Interviewer: A lone tyrosine marks this site, on a strand beside a helix rich in charged residues. The target is a glutaredoxin domain-containing protein from Chloroflexota, and the binder is a nanobody, numbered sequentially along its chain.

Target: MPNTEQPPADGVAIVYTHPTCGYCVLLKEDLSKDQIEYREIDVSKEPEKWSEVERLSGGDKITPVMVTATGEVEIGYKGIGCNYG

Starting binder: QVQLVESGGGLVQAGGSLRLSCTASGYGYTFNNMAWYRQAPGKERELVAAINDDGITYYADSVKGRFTISRDNTKNTVSLQMDSLKPEDTAVYYCNAEARYEETGINRQFWGQGTQVTVSS

The predicted pose of the binder on its target:
């Protein structure tokens, strides 16, 4: 399963989220504690982005999924996420 | 600059109710997620409830059926109605808002100062 990705162009992490997933809220709170800026992509508002989530996660409709500032891919919050498909 | 103004805490007997309120403001920011967290002495801060700008909610298992989160998008005010309060609900409650800076699209979270809720037996 891929654990790395091309780093975001401006060094700002990208987080794919769904509003019904409490793990997404917890991940974002942890990012705030660590003073990490991010761009959120809410897949309930942009359903076409599920294809990118599936590519990053190795086939799963799971949230959260984060691409870190250095291009590392983190699936779930501490390994646990919400599955939607 | 973002500001969160909380109100509504206090002392209540077990079985009682309280309503917390928090209003978020900040020029150039769009507020998309708002939440309440709580922290009891000696314990880690925990998520209690969250609501997004479409009204989709999340609740911790410990408060389901007793607490209701709601939101007025016109004022960016989030409220937490706390019913059937128990002594174990005693904590400082913190308002949290996730805001996107419109110019850059970058998200950050902001926190209120906290309001004390004390539930006596």
């Amino acid at each position: 399963m891929p654990n790395t990705e091309q780093p975001p162009a401006d060094g700002v992490a990208i987080v794919y989220t769904h509003p019904t997933c409490g793990y997404c809220v917890l991940l974002k709170e942890d990012l705030s504690k660590d003073q990490i800026e991010y761009r959120e992509i809410d897949v309930s508002k942009e359903p076409e982005k599920w294809s990118e989530v599936e590519r990053l996660s190795g086939g799963d409709k799971i949230t959260p999924v984060m691409v870190t500032a250095t291009g590392e891919v983190e699936i779930g919050y501490k390994g646990i996420g919400c599955n939607y498909g | 600059q973002v500001q969160l103004v909380e109100s509504g805490g206090g002392l209540v007997q077990a079985g009682g109710s309280l309503r917390l309120s928090c209003t978020a403001s900040g020029y150039g920011y769009t507020f998309n997620n708002m939440a309440w967290y709580r922290q009891a002495p000696g314990k880690e801060r925990e998520l209690v409830a969250a609501i997004n700008d479409d009204g989709i909610t999340y609740y911790a298992d410990s408060v389901k059926g007793r607490f209701t989160i709601s939101r007025d998008n016109t004022k960016n005010t989030v409220s937490l109605q706390m019913d059937s309060l128990k002594p174990e609900d005693t904590a400082v409650y913190y308002c949290n808002a996730e805001a996107r800076y419109e110019e850059t699209g970058i998200n950050r979270q902001f926190w209120g100062q906290g309001t004390q809720v004390t539930v006596s037996s």

How do they meet?

Designer: Every structure and binding effect here is computed; none is measured. The binder's CDR3 loop runs along the target strand, with binder Asn107 pairing backbones with that tyrosine, Tyr38. CDR2 lies near target Pro19, and the framework rests against the helix at target Val25 and Glu29.

Interviewer: Binder Asp53 in CDR2 forms a salt bridge with target Lys45, while Tyr101 in CDR3 has no steady partner. Tell me what D53E/Y101D does to affinity.

Designer: It raises predicted affinity greatly, so this mutant becomes the working design. Neither new residue holds a steady contact, but the pose shifts. Framework contacts with target Val25 and Glu29 go, while binder Asn33 gains hydrogen bonds to Glu29 and the Val25 backbone and leans on target Lys28. The new seating may explain the gain, though neither edit can be credited alone.

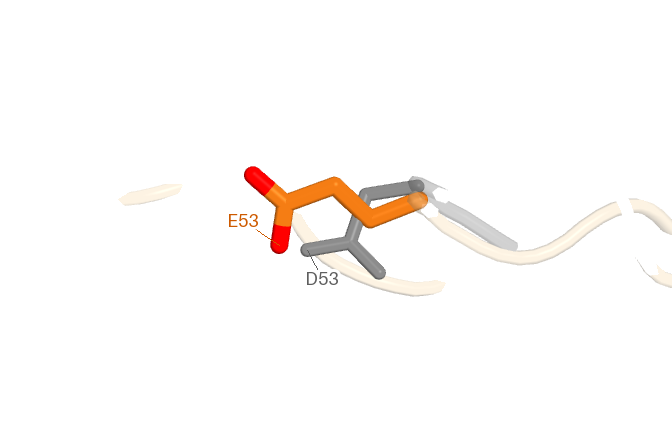
D53E with the old binder laid onto the new pose, old side chain gray and new orange; target residues, blue elsewhere, are too distant to draw. Each close-up shows one of several predicted models, with close polar atoms joined by dashes; some don't hold up in repeat predictions, and the text doesn't count them.

Interviewer: Binder Asn52 hydrogen-bonds to the target's Pro19 backbone and touches its Val25, and binder Arg108 pairs with target Glu37. Does N52Q/R108K bind better?

Designer: No, predicted binding is far worse, and no reliable pose emerges. Both edits preserve the chemical class, so side-chain length or shape may matter at one of these positions.

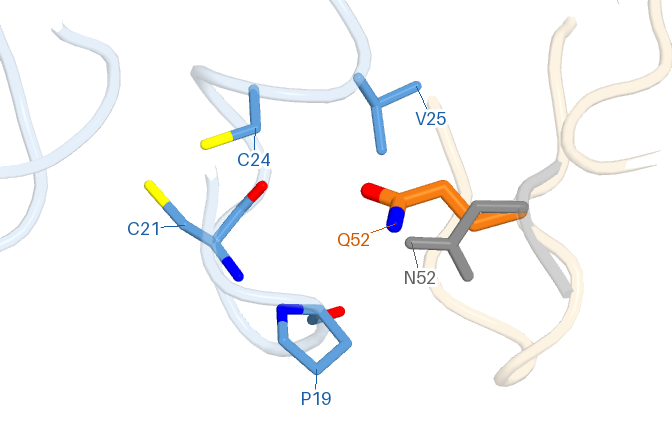
N52Q laid onto the earlier design's pose, near target Pro19, Cys21, Cys24 and Val25.

Interviewer: In CDR3, Gly105 grazes target Tyr38 and Arg39, while Gln109 touches target Ser32 and bonds to the Ile36 backbone. Should G105N/Q109S be avoided?

Designer: No, it boosts predicted binding greatly, and both edits carry forward. Binder Asn105 still only grazes the strand, but Ser109 hydrogen-bonds to the side chain and backbone of target Ser32. A shorter residue plausibly fits better against the helix, though the edits aren't separated.

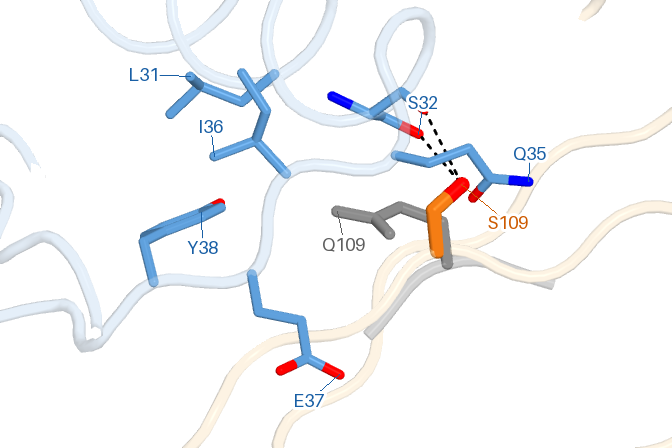
Q109S beside target Ser32, Gln35, Ile36 and Tyr38.

Interviewer: Binder Glu53 has no steady contact, and Glu98 in CDR3 lies against target Lys28 and Tyr38, hydrogen-bonding to the latter. What does E53L/E98F do to affinity?

Designer: It lowers predicted affinity sharply. Binder Leu53 finds no partner, while Phe98 fits among target Lys28, Leu31, Ser32 and Tyr38. The ring cannot supply glutamate's hydrogen bond, and binder Asn107 loses bonds to target Tyr38 and Glu40. Extra packing seems a poor trade for that polar network.

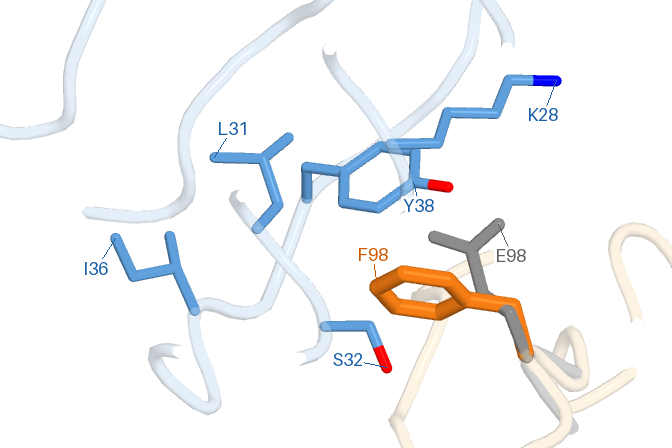
E98F among target Lys28, Leu31, Ser32 and Tyr38.

Interviewer: Binder Tyr58 in CDR2 rests on target Leu26, and binder Glu98 still meets target Lys28 and Tyr38. Does Y58N/E98V improve binding?

Designer: No, it is predicted to bind worse. Binder Asn58 keeps the Leu26 contact and bonds to the target's Gly22 backbone, but Val98 hardly reaches target Ser32 and Tyr38. Binder Asn107 again loses those hydrogen bonds, gaining one to the Tyr38 backbone. Removing Glu98 is the shared suspect.

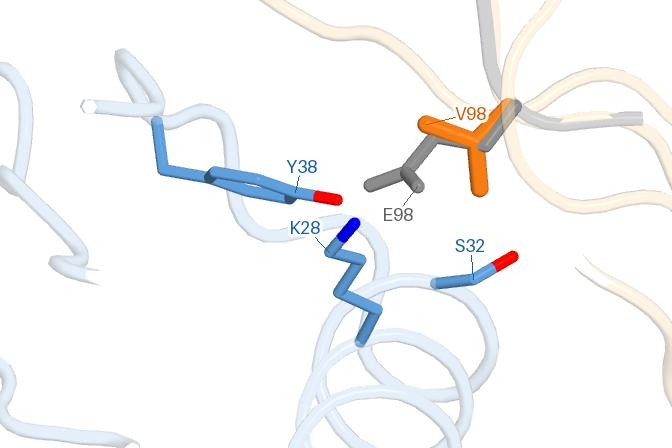
E98V near target Lys28, Ser32 and Tyr38.

Interviewer: In CDR2, Asn52 contacts target Pro19 and Val25, and Ile56 covers target Thr20 and Val25. Should N52S/I56Y be avoided?

Designer: Yes, predicted binding drops. Binder Tyr56 keeps isoleucine's partners and bonds to the target's Gly22 backbone. However, Ser52 loses the Pro19 bond, and binder Asn33 loses its bond to Val25. Serine may be too short to anchor the loop.

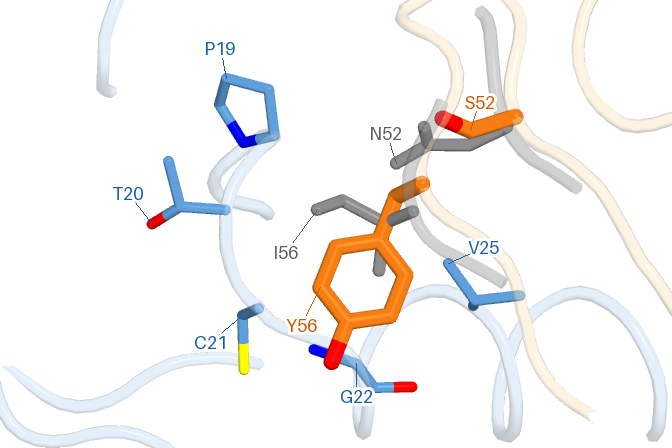
N52S/I56Y beside target Pro19, Thr20, Gly22 and Val25.

Interviewer: With binder Ile56 on target Thr20 and Val25, tell me what I56E alone does.

Designer: It lowers computed affinity greatly. Glutamate keeps Thr20 but loses Val25. A charge is probably costly beside this hydrophobic patch, where it finds no salt bridge to repay the loss of surrounding water.

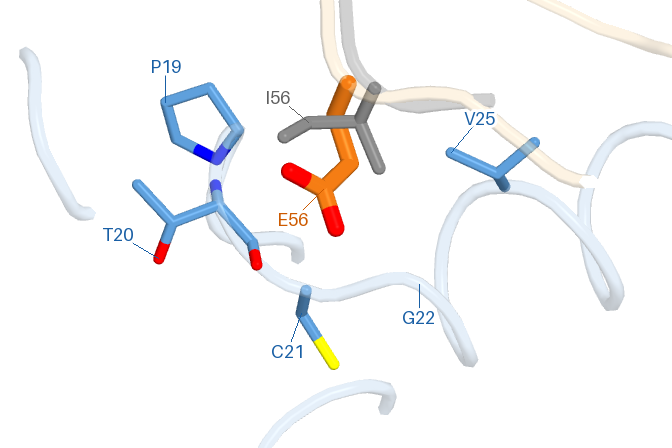
I56E near target Pro19, Thr20 and Val25.

Interviewer: Binder Ile56 has those same partners, and Thr104 in CDR3 makes a backbone hydrogen bond to target Arg39. Does I56N/T104Q bind better?

Designer: No, modelled binding is weaker. Binder Gln104 keeps the backbone bond, and Asn56 bonds to the target's Pro19 backbone, but binder positions 33, 52 and 56 all lose contacts with target Val25. Uncovering that valine is a likely cost.

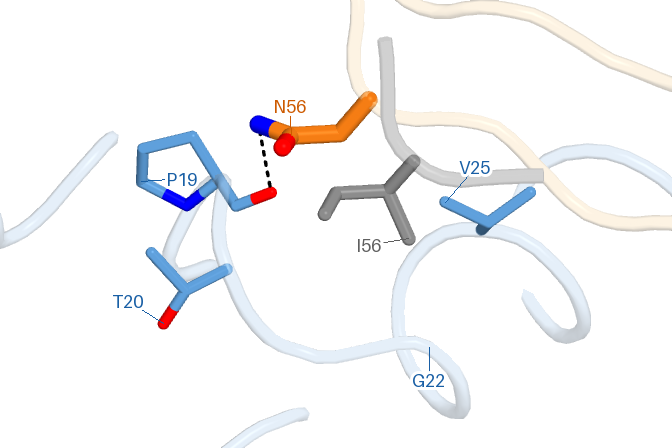
I56N near target Pro19, Thr20, Gly22 and Val25.

Interviewer: Asn96 and Ser109 in CDR3 both hydrogen-bond to target Ser32. Should N96Y/S109N be avoided?

Designer: Yes, predicted binding drops steeply. The mutant has no dependable placement, so there are no contacts to read. Larger side chains may crowd the helix around Ser32.

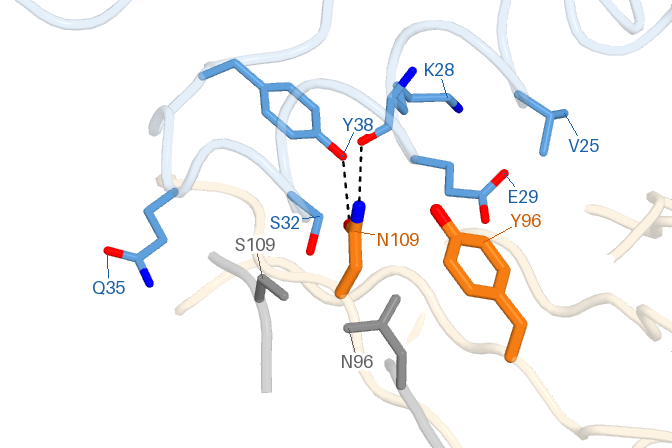
N96Y/S109N with target Lys28, Glu29, Ser32 and Gln35.

Interviewer: Binder Ser109 sits against target Ser32 and bonds to it. What does S109G do to affinity?

Designer: It raises predicted affinity and joins the working design. Gly109 makes a backbone hydrogen bond to target Gln35, while binder Trp111 and Asn107 gain bonds to the backbones of target Lys33 and Tyr38, respectively. Asn107 gives up bonds to the target's Tyr38 and Glu40 side chains, and binder Glu98 stops leaning on target Lys28. Glycine's small size or flexibility may let the loop settle more comfortably.

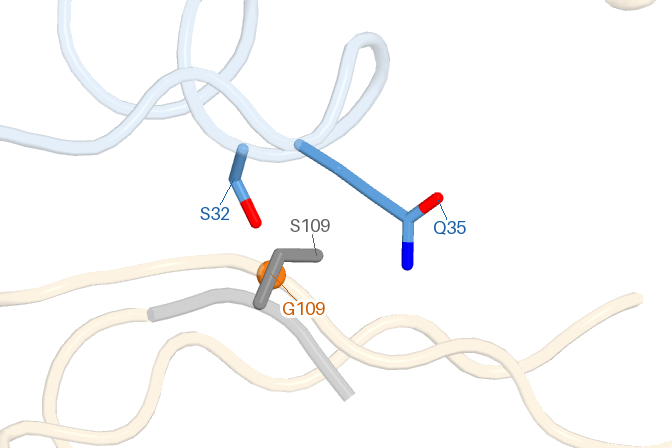
S109G beside target Ser32 and Gln35.

Interviewer: Binder Gly109 now bonds to target Gln35, which neighbouring binder Phe110 just brushes. Does G109N/F110S improve binding?

Designer: No, it is predicted to bind far worse. Binder Asn109 contacts target Glu29 and Ser32, and Ser110 has no steady partner. The pose shifts, bringing binder Leu47 onto the helix and Glu53 to target Lys45, while binder Asn33 loses its hold. This partial return to the starting arrangement may explain the loss.

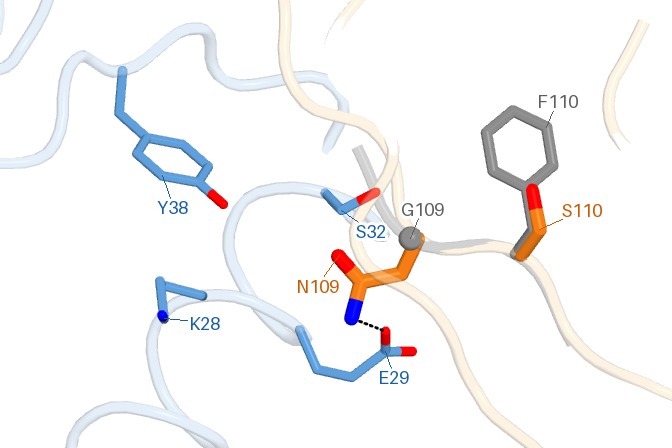
G109N/F110S with the old binder laid onto the new pose, near target Lys28, Glu29, Ser32 and Tyr38.

Interviewer: Binder Asn32 in CDR1 scarcely reaches target Lys28 and Glu40, and binder Tyr58 rests on target Leu26. Should N32K/Y58V be avoided?

Designer: No, it boosts predicted binding, and both edits are kept. Binder Lys32 forms a salt bridge with target Glu40, to which binder Asn107 also bonds again. Val58 nestles against target Gly22, Val25 and Leu26. Charge pairing and compact hydrophobic packing could each contribute.

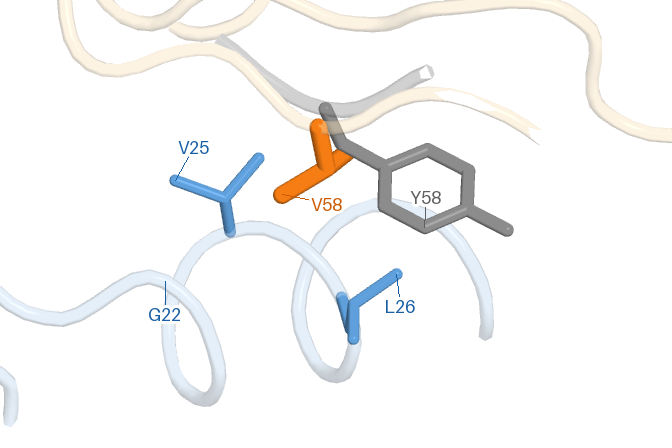
Y58V beside target Gly22, Val25 and Leu26.

Interviewer: Ala50 in CDR2 touches target Glu29, and Asn105 in CDR3 skims target Tyr38 and Arg39. Tell me what A50P/N105F does.

Designer: It lowers expected affinity sharply, leaving no trustworthy pose. Proline could distort the backbone at the base of CDR2, but the phenylalanine may also be responsible.

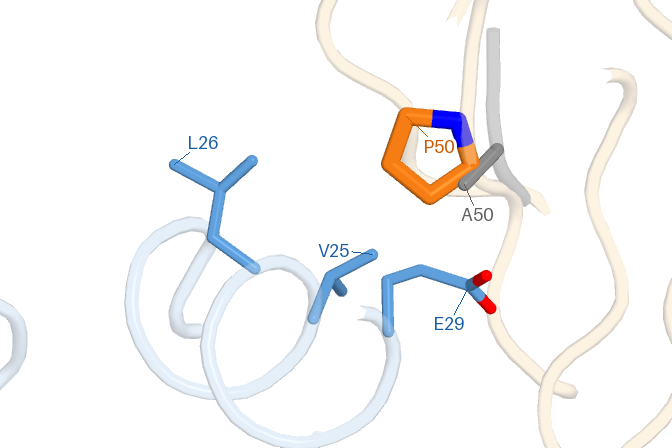
A50P laid onto the earlier design's pose, near target Val25, Leu26 and Glu29.

Interviewer: Binder Ile56 still covers target Thr20 and Val25. Does I56Q bind better?

Designer: No, predicted binding stays about the same, and the working design keeps isoleucine. Glutamine preserves both contacts. Since it resembles glutamate in shape, this suggests that charge is the trouble with I56E.

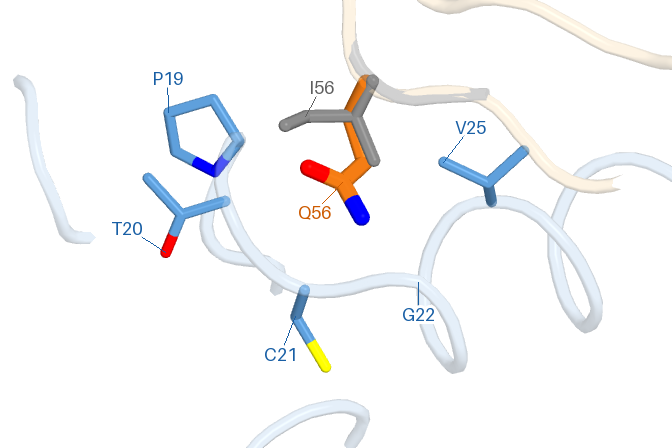
I56Q near target Pro19, Thr20 and Val25.

Interviewer: Binder Asn52 bonds to the target's Pro19 backbone and touches its Val25, while Ala97 in CDR3 grazes target Ser32. Should N52I/A97Q be avoided?

Designer: Yes, computed binding falls a long way, and the placement is uncertain. Isoleucine cannot make asparagine's side-chain hydrogen bond, and glutamine may crowd the helix. Either could be the cause.

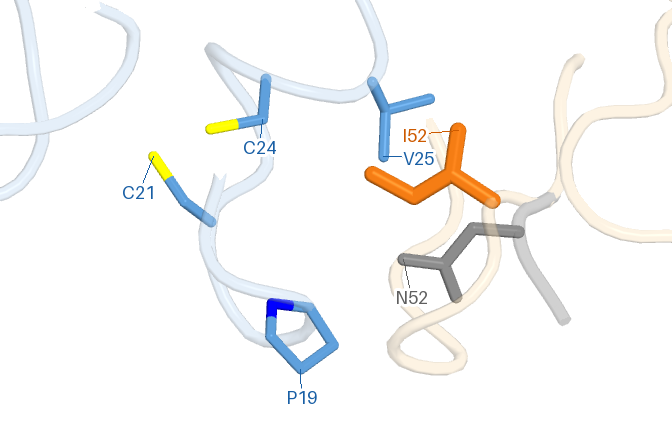
N52I laid onto the earlier design's pose, near target Pro19, Cys21, Cys24 and Val25.

Interviewer: Binder Ile56 lies on target Thr20 and Val25, and binder Asn107 pairs backbones with target Tyr38 and bonds to Glu40. What does I56L/N107R do to affinity?

Designer: It lowers predicted affinity. Binder Leu56 keeps both partners and adds target Cys21. Arg107 retains the backbone pairing and forms a salt bridge with target Glu40, but sits near the like charge of target Lys28. The bridges from binder Lys32 to Glu40 and binder Glu98 to Lys28 disappear, so arginine may disrupt more than it adds.

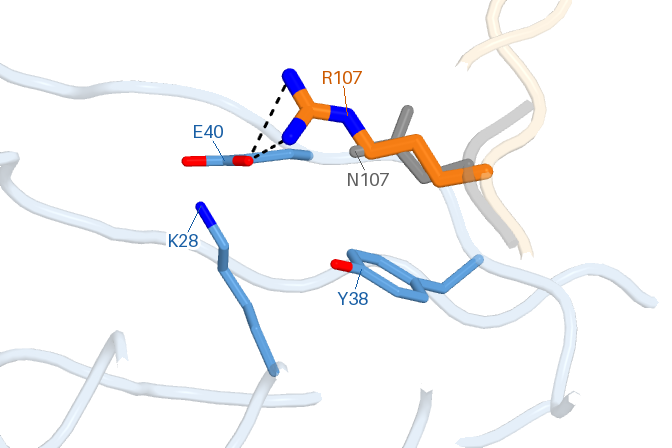
N107R among target Lys28, Tyr38 and Glu40.

Interviewer: Which design comes out best overall?

Designer: The one carrying N32K/D53E/Y58V/Y101D/G105N/Q109G. It is predicted to bind far better than the start, with a confidently modelled interface.

Final binder: QVQLVESGGGLVQAGGSLRLSCTASGYGYTFKNMAWYRQAPGKERELVAAINEDGITVYADSVKGRFTISRDNTKNTVSLQMDSLKPEDTAVYYCNAEARDEETNINRGFWGQGTQVTVSS

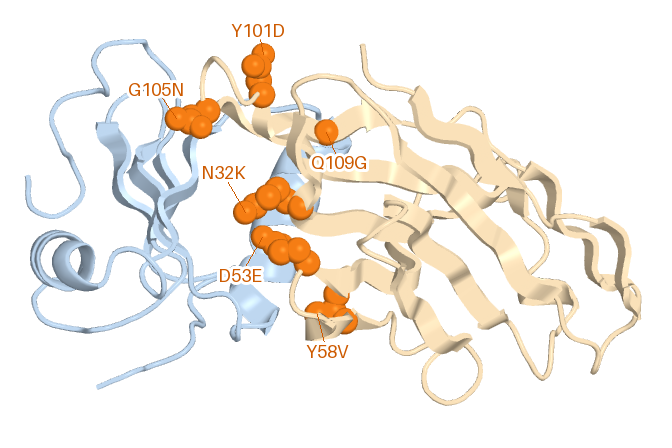
The whole final complex, target pale blue and binder pale orange, with side chains that differ from the start as orange spheres.

Interviewer: What does this target want from a binder?

Designer: Along the target strand, the predictions favor backbone hydrogen bonds from binder Thr104 and Asn107, with Ile106 packed alongside. They also favor matched charges, with binder Lys32 facing target Glu40, and binder Glu98 facing target Lys28 while bonding to Tyr38.

On the helix, they favor polar partners, namely binder Asn33 and Tyr37 for target Glu29 and binder Asn96 for target Ser32. Glycine suits binder position 109, with Trp111 nearby against target Lys33 and Gln35. Around target Val25, they favor binder Asn52, a compact valine at 58, and an uncharged residue at 56 that reaches the patch, such as isoleucine or glutamine.

The clearest thing to avoid is a negative charge at binder position 56. The predictions also lean against replacing binder Asn52, and against hydrophobic residues at 98, bulk at 96 or 109, proline at 50 and arginine at 107, though those warnings rest on paired edits.